# Variants of a minibinder against FlaF

The target was the flagellar biosynthesis regulator FlaF from Rhodomicrobium.

Target sequence: MYHSPYQEALATDVRTARGTERASILRSVNLLQRGAEAGPRSAEALEALLYTKRLWVFFIEQLGLPDNRLPHKLRADLISIGIAVLRRIEAIRRGESKDFGFIIDVSRSVAEGLK

Starting binder sequence: NREAFEGYKEIAALLIGVPAQVIEADPGDAENIRTYDGLKDAYDHTDDSAVLLAGIRAALVFLLQRN

Computed backbone of the complex, before any changes:
């Protein structure tokens, strides 16, 4: 086990469920920005797309749990947004799109709401 | 970018729907009225993806911070 001051400071700042979700989204944005700069077929892009896919699959699963306390309409809207993100990830993976901007901008908008 | 714009139109359409049960619209709540009217106006009238994205972001901030 190891403890870095940076990792402990981050854990302290994001111990709430919203803080943890927001931090993960912002990490995905950072990875996506690096992937876009390196190119859609780069190792950086693949890493970003896989991380972002796993993150949104997790969010969709959490939004679908019966004990989720968010209102039904908001949950449905966020799930549909997640599905749109996953479709864009697949389009980039298949070479059908080079546009990371949609995923980045949607992700930032959700993160802003989680402040 | 037309690809991003079409995606933003899809998201805006989702968010414009009937007010969420969590948000009890107060007819006098100017922020609530501004949020829905602004997004609907952008959805109906803009071809600028930045304007549409700004409306989506405002709606998400409003919804998530009140719940």
């Amino acid at each position: 086990m190891y403890h870095s001051p940076y990792q402990e400071a981050l854990a302290t700042d994001v111990r709430t469920a919203r803080g943890t979700e927001r931090a993960s989204i912002l990490r995905s944005v950072n990875l996506l920005q690096r992937g876009a700069e390196a190119g859609p077929r780069s190792a950086e892009a693949l890493e970003a797309l896989l991380y972002t896919k796993r993150l949104w699959v997790f969010f969709i699963e959490q939004l679908g749990l019966p004990d989720n306390r968010l209102p039904h309409k908001l949950r449905a809207d966020l799930i549909s947004i997640g599905i749109a993100v996953l479709r864009r990830i697949e389009a980039i993976r298949r070479g059908e799109s080079k546009d990371f901007g949609f995923i980045i901008d949607v992700s930032r908008s959700v993160a802003e709401g989680l402040k | 970018n037309r690809e991003a714009f079409e995606g933003y139109k899809e998201i805006a359409a989702l968010l414009i729907g009937v007010p969420a049960q969590v948000i009890e619209a107060d007819p006098g709540d100017a922020e609530n009225i501004r949020t829905y009217d602004g997004l609907k106006d952008a959805y109906d009238h803009t071809d600028d993806s930045a304007v549409l994205l700004a409306g989506i972001r405002a709606a998400l901030v409003f919804l998530l911070q009140r719940n």

All structures were computer models, and all effects on binding were predicted from those models rather than measured.

## 1. L53H

If tested, L53H should fall far behind the parent sequence, here the starting binder. Leu53, in binder helix 3, had packed against target Asp105, whereas the mutant could not be placed on the target with confidence. A polar, rigid imidazole may be a poor substitute for leucine here, even beside an acidic residue.

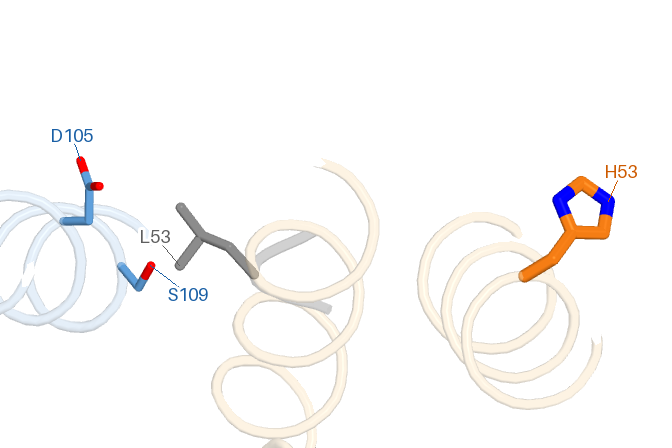
L53H overlaid on the parent pose near target Asp105 and Ser109, with the old side chain gray, the new one orange and target residues blue. The close-ups each come from a single predicted structure, whose polar contacts are dashed; the text counts only contacts that most of the models share.

## 2. L64G

With L64G, the predicted association with the target deteriorated sharply. Leu64, near the end of binder helix 3, had packed against target Gly113 and Leu114 and made a backbone hydrogen bond to target Arg18. The mutant had no reliable binding mode. Glycine removes the hydrophobic side chain and tends to loosen helices, and either effect could have contributed.

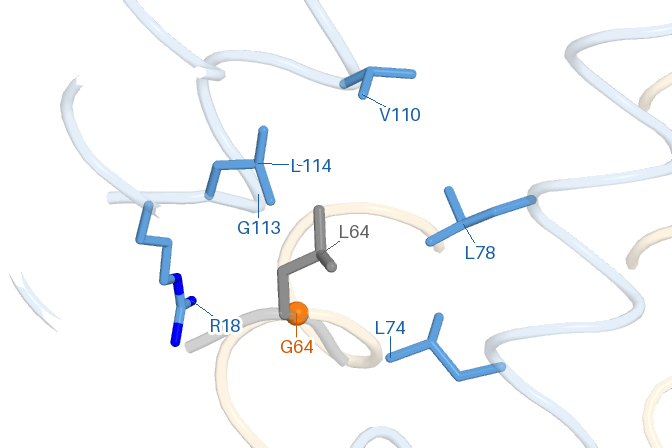
L64G among target Arg18, Leu74, Leu78, Val110, Gly113 and Leu114.

## 3. R57L

When introduced into the binder, R57L was predicted to impair binding severely. Arg57, in helix 3, had hydrogen-bonded to the backbone of target Asp105 and to target Ser109, against which it also packed. The mutant's position on the target was uncertain. A leucine side chain is shorter and cannot donate hydrogen bonds, which suggested that this site needed arginine's reach or polarity.

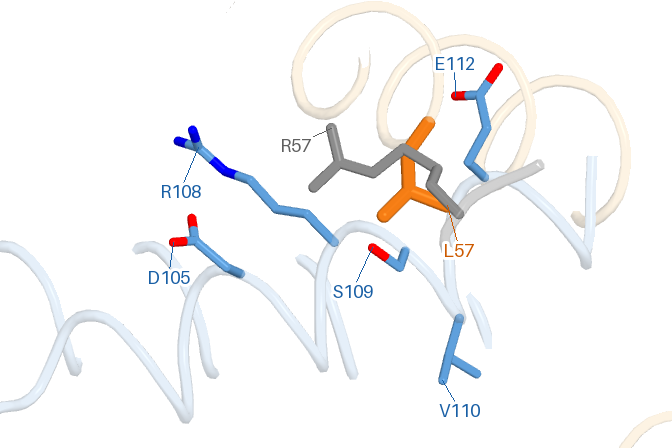
R57L overlaid on the parent pose beside target Asp105, Arg108, Ser109 and Glu112.

## 4. L64R

Compared with the parent sequence, L64R was predicted to bind far more weakly. Binder Leu64 had rested on target Gly113 and Leu114, and no convincing complex emerged with arginine in its place. Length alone seemed insufficient: a positive charge probably suited neither this nonpolar patch nor the nearby target Arg18.

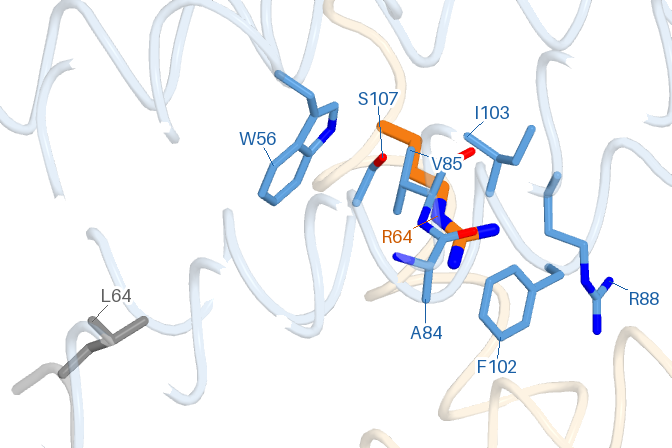
L64R overlaid on the parent pose, with target Trp56, Val85, Arg88 and Phe102 among the residues drawn.

## 5. G7K/Q65D

G7K/Q65D left the design a much weaker binder in the prediction. Gly7, in binder helix 1, had only grazed target Arg88 and Phe102, while Gln65, in helix 3, had marginal contact with target Arg18, Glu112, Gly113 and Lys115. These slight contacts did not explain the loss, and the mutant lacked a dependable pose. Repulsion of the lysine by Arg88, or of the aspartate by Glu112, was possible, but neither mutation was examined alone.

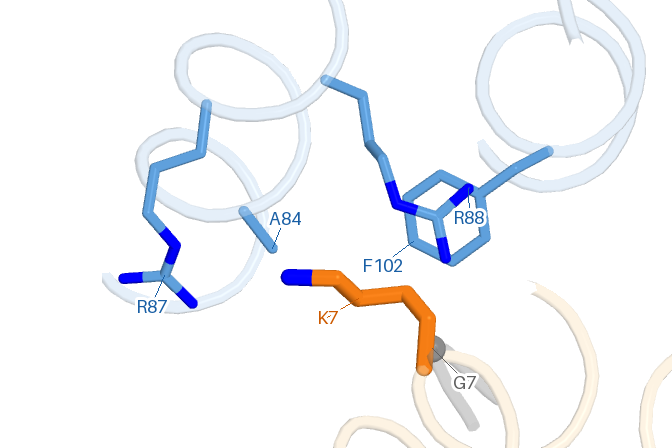
G7K overlaid on the parent pose near target Ala84, Arg87, Arg88 and Phe102.

## 6. L60V/V61T

In a binding test, L60V/V61T would be expected to trail the parent sequence by a wide margin. In binder helix 3, Leu60 had packed against target Ser109, and Val61 against target Glu112 and Gly113. The mutant could not be positioned reliably. Valine shortens the first side chain and threonine makes the second more polar, so poorer packing was plausible, although the share of each mutation was unresolved.

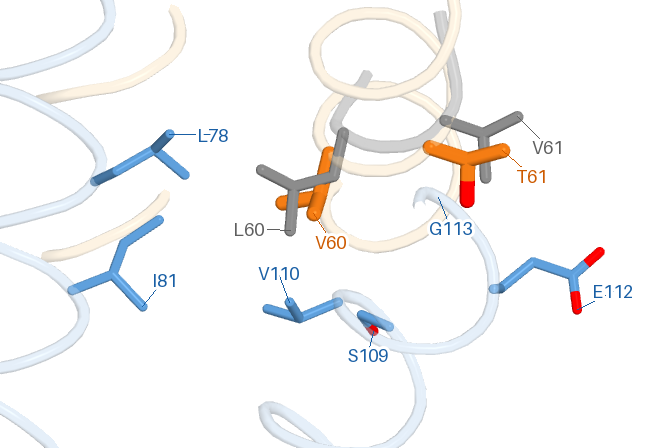
L60V/V61T facing target Leu78, Ile81, Ser109, Val110, Glu112 and Gly113.

## 7. L60F/L64F

With L60F/L64F, the modelled association deteriorated. Binder Phe60 kept the contact with target Ser109 and added Leu78, Ile81 and Val110. Binder Phe64 kept the interactions with target Arg18, Gly113 and Leu114 and also reached Leu78 and Val110. In helix 1, binder Leu14 and Leu15 gained packing against target Ile81.

Elsewhere, however, binder Glu3 lost its salt bridge to target Arg88, binder Ile11 its packing against target Val106, and binder Arg57 its hydrogen bond to the target Asp105 backbone. The larger rings appeared to fit the hydrophobic surface at the expense of other interactions. The starting binder remained the parent sequence.

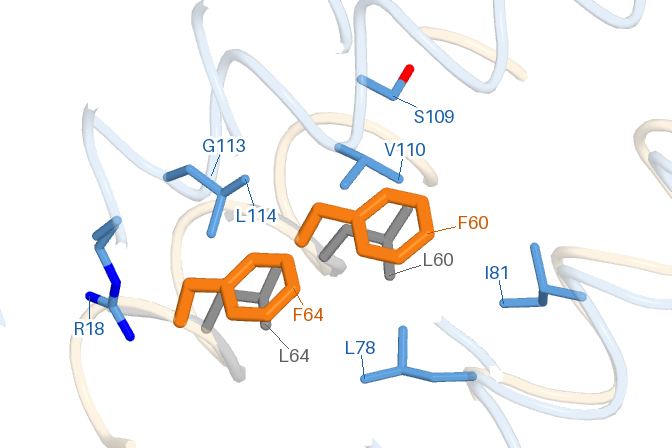
L60F/L64F against target Leu78, Ile81, Ser109, Val110, Gly113 and Leu114.

## 8. A4R

Introducing A4R greatly improved predicted binding. Ala4, early in binder helix 1, had scarcely reached target Arg88, Asp99 and Phe102. Arg4 packed against target Asp99, Gly101 and Phe102 and formed salt bridges with Asp99 and Asp105, although binder Ile11 lost its packing against target Val106.

The long side chain probably helped by covering surface that alanine left open. Its charge also matched the two aspartates, but this mutant did not show that the charge was needed. A4R was carried forward into the parent sequence.

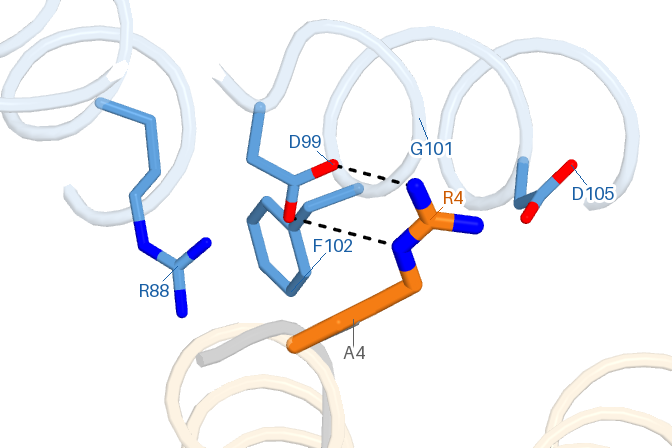
A4R beside target Arg88, Asp99, Gly101, Phe102 and Asp105.

## 9. L14N/L15A

Against the new parent sequence, L14N/L15A was computed to be far weaker. In binder helix 1, Leu14 had packed against target Ser80, while Leu15 only brushed target Asp77 in this parent. No trustworthy arrangement was obtained for the mutant. Replacing both leucines with a polar and a small residue may have removed hydrophobic bulk that supported the interface or the binder's own fold.

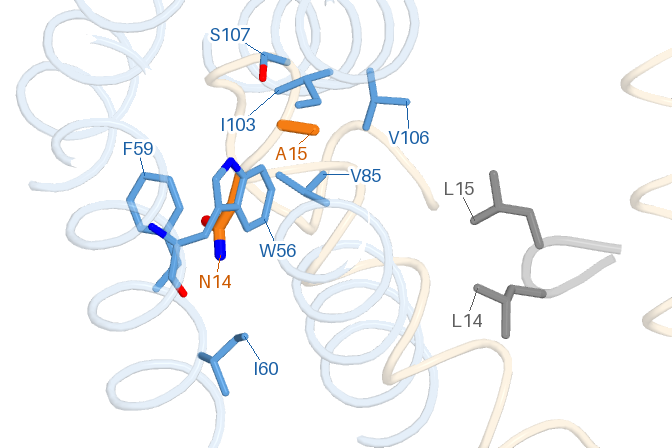
L14N/L15A overlaid on the parent pose, with target Trp56, Phe59, Ile60, Val85 and Val106 among the residues drawn.

## 10. L64D

L64D was predicted to leave the design a far weaker binder. In the parent, binder Leu64 had packed against target Val110 and Gly113, with its backbone hydrogen-bonded to target Arg18. The mutant gave no well-defined complex. Aspartate could in principle pair with Arg18, but any such benefit was apparently outweighed by the cost of a short, charged group on a nonpolar surface.

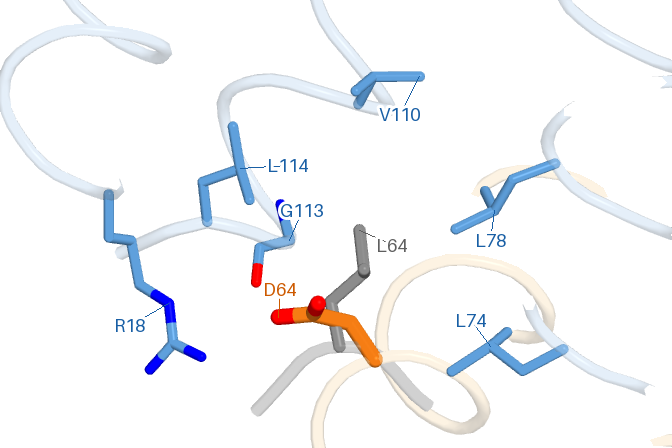
L64D among target Arg18, Leu74, Leu78, Val110, Gly113 and Leu114.

## 11. V18T/N32A

If tested, V18T/N32A should come out far ahead of the parent sequence. Val18, in binder helix 1, had made only glancing contact with target Lys73 and Asp77. Thr18 hydrogen-bonded to both and packed against target Lys73 and Leu74. Position 32, in binder helix 2, had no consistent target contact as either asparagine or alanine. Elsewhere, binder Ile11 regained its packing against target Val106, while binder Tyr8 and Leu64 lost packing against target Asp105 and Val110, respectively.

Threonine resembles valine in shape but offers a hydroxyl to the charged neighbours, a plausible source of the gain. Alanine might also have stabilized helix 2, and the two effects were not separated. Both mutations joined A4R in the parent sequence.

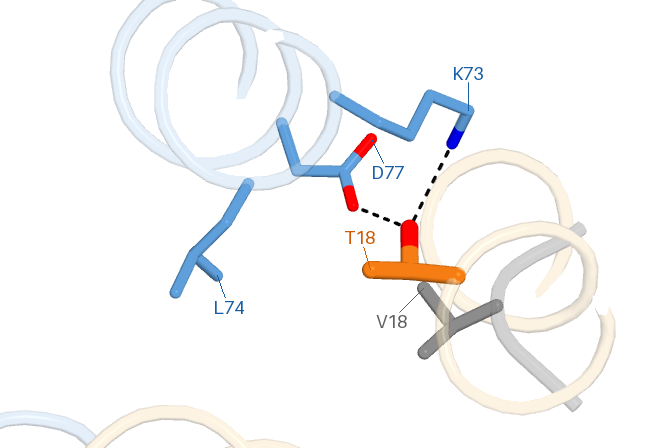
V18T beside target Lys73, Leu74 and Asp77.

## 12. Y8H/G17Y

With Y8H/G17Y, the predicted association held about steady. In binder helix 1, His8 preserved the tyrosine's packing against target Phe102 and its hydrogen bond to target Asp105, and added packing against Asp105. Binder Tyr17, like the glycine before it, only skimmed target Lys73.

Binder Arg4 and Leu64 gained packing against target Asp99 and Val110, respectively. Binder Glu3 lost its backbone hydrogen bond to target Arg88, and binder Ile11 and Thr18 lost their respective packing against target Val106 and Leu74. Either hydrogen-bonding ring seemed acceptable at position 8, at least in this combination. Neither mutation was retained.

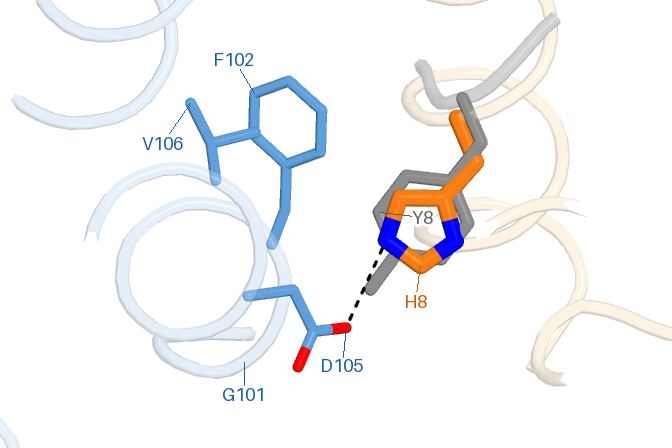
Y8H near target Gly101, Phe102, Asp105 and Val106.

## 13. V61N/L64N

When placed in the binder, V61N/L64N strongly impaired computed binding. In helix 3, Val61 had covered target Glu112 and Gly113, and Leu64 target Gly113 and Leu114. How the mutant would sit on the target was unclear. Because Gly113 has no side chain, it offers a shallow surface for close nonpolar packing, which two polar asparagines probably could not provide.

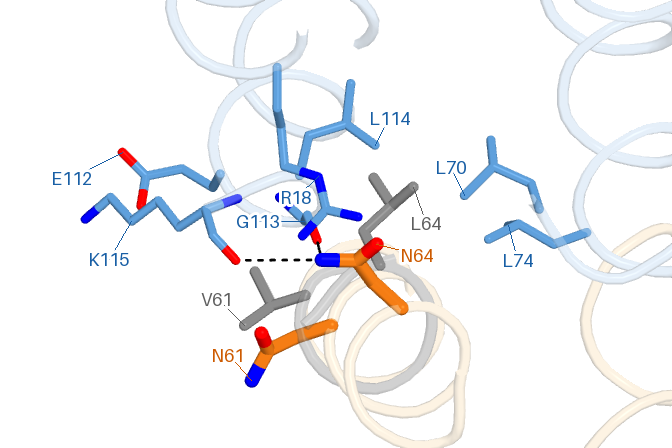
V61N/L64N near target Arg18, Leu74, Glu112, Gly113 and Leu114.

## 14. L15R/L63P

Relative to the parent sequence, L15R/L63P had much weaker predicted binding. Leu15, in binder helix 1, had packed against target Asp77, and Leu63, in helix 3, against target Leu74. The mutant yielded no credible pose, so there was no evidence that arginine paired with Asp77. Proline could have distorted helix 3, or arginine could have disturbed nearby hydrophobic packing, and the pair did not distinguish these causes.

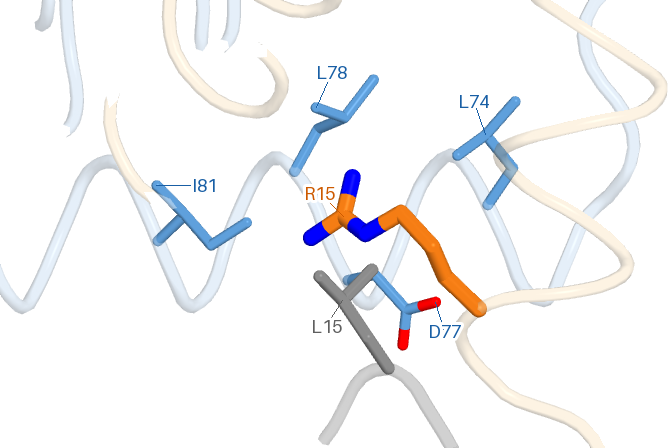
L15R overlaid on the parent pose near target Leu74, Asp77, Leu78 and Ile81.

## 15. G7N/L64G

G7N/L64G left a binder that was expected to be far weaker. Binder Gly7 had lain just within reach of target Arg88 and Phe102, while binder Leu64 had packed against target Gly113 and Leu114. The mutant's contacts could not be assigned with confidence. L64G alone had caused a large loss in the starting binder and was probably sufficient here, leaving the effect of G7N unknown.

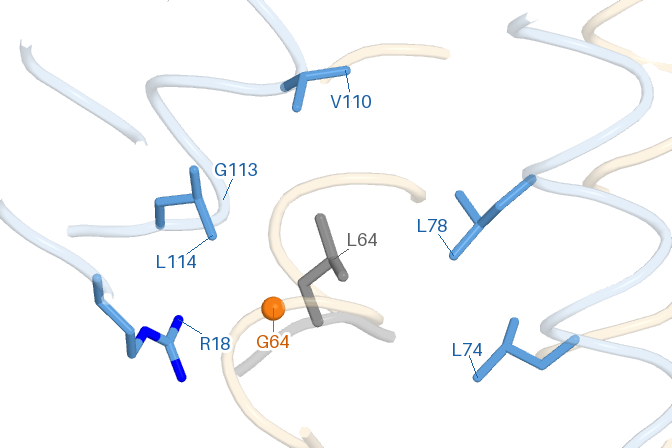
L64G beside target Arg18, Leu74, Leu78, Val110, Gly113 and Leu114.

## 16. R4M

If tested, R4M should come out roughly level with the parent sequence. Binder Met4 kept the packing against target Gly101 and Phe102 but gave up the salt bridges to target Asp99 and Asp105. Binder Ile11 also lost its packing against target Val106. The similar outcome suggested that position 4 depended more on a long side chain that packed well than on positive charge. Arg4 was retained.

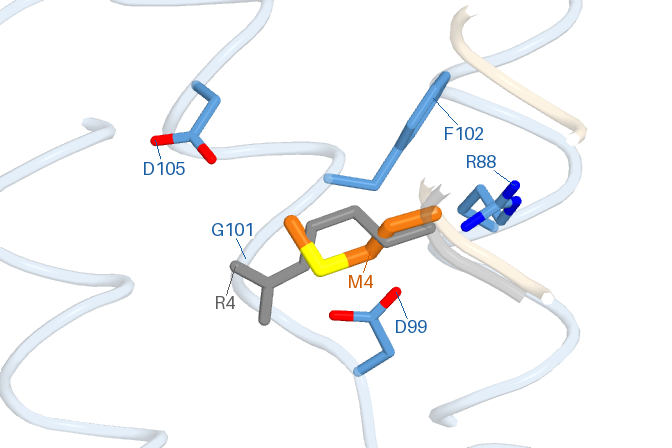
R4M beside target Arg88, Asp99, Gly101, Phe102 and Asp105.

## Final design and target preferences

The best design was A4R/V18T/N32A, which had a confidently modelled interface and was predicted to bind far better than the starting binder.

Final binder sequence: NRERFEGYKEIAALLIGTPAQVIEADPGDAEAIRTYDGLKDAYDHTDDSAVLLAGIRAALVFLLQRN

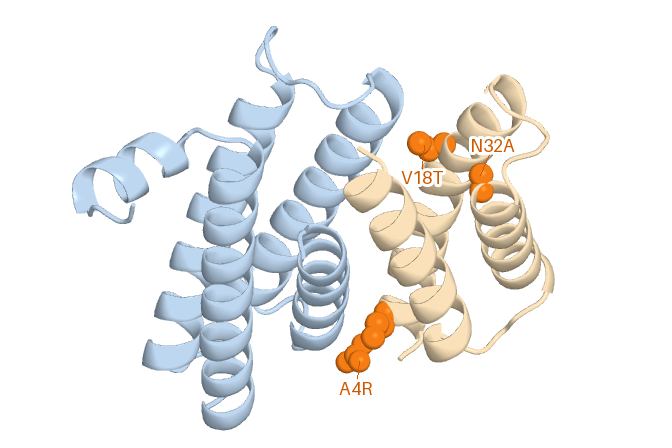
The whole final complex, with the target pale blue, the binder pale orange and the side chains that differ from the start as orange spheres.

On binder helix 1, the predictions favored a long side chain at position 4, either arginine or methionine, against target Gly101 and Phe102. They accepted a hydrogen-bonding ring at position 8, beside target Phe102 and Asp105. Threonine at position 18, assessed only together with Ala32, supplied a small polar partner for target Lys73 and Asp77. The favored design also kept Glu3 paired with target Arg88, Ile11 on target Ile81, Phe102 and Val106, and Leu14 and Leu15 against target Ser80 and Asp77.

On binder helix 3, the predictions favored the starting residues: Arg57 for hydrogen bonds to target Asp105 and Ser109, surrounded by aliphatic side chains at positions 53, 60, 61, 63 and 64. Single mutations supported this at positions 53, 57 and 64, whereas the others were changed only in pairs. The clearest changes to avoid were histidine at 53, leucine at 57, and glycine or either charge at 64. The predictions also disfavored G7K/Q65D, paired mutations that made the aliphatic contacts smaller or more polar or introduced proline, and, less severely, phenylalanines at both 60 and 64.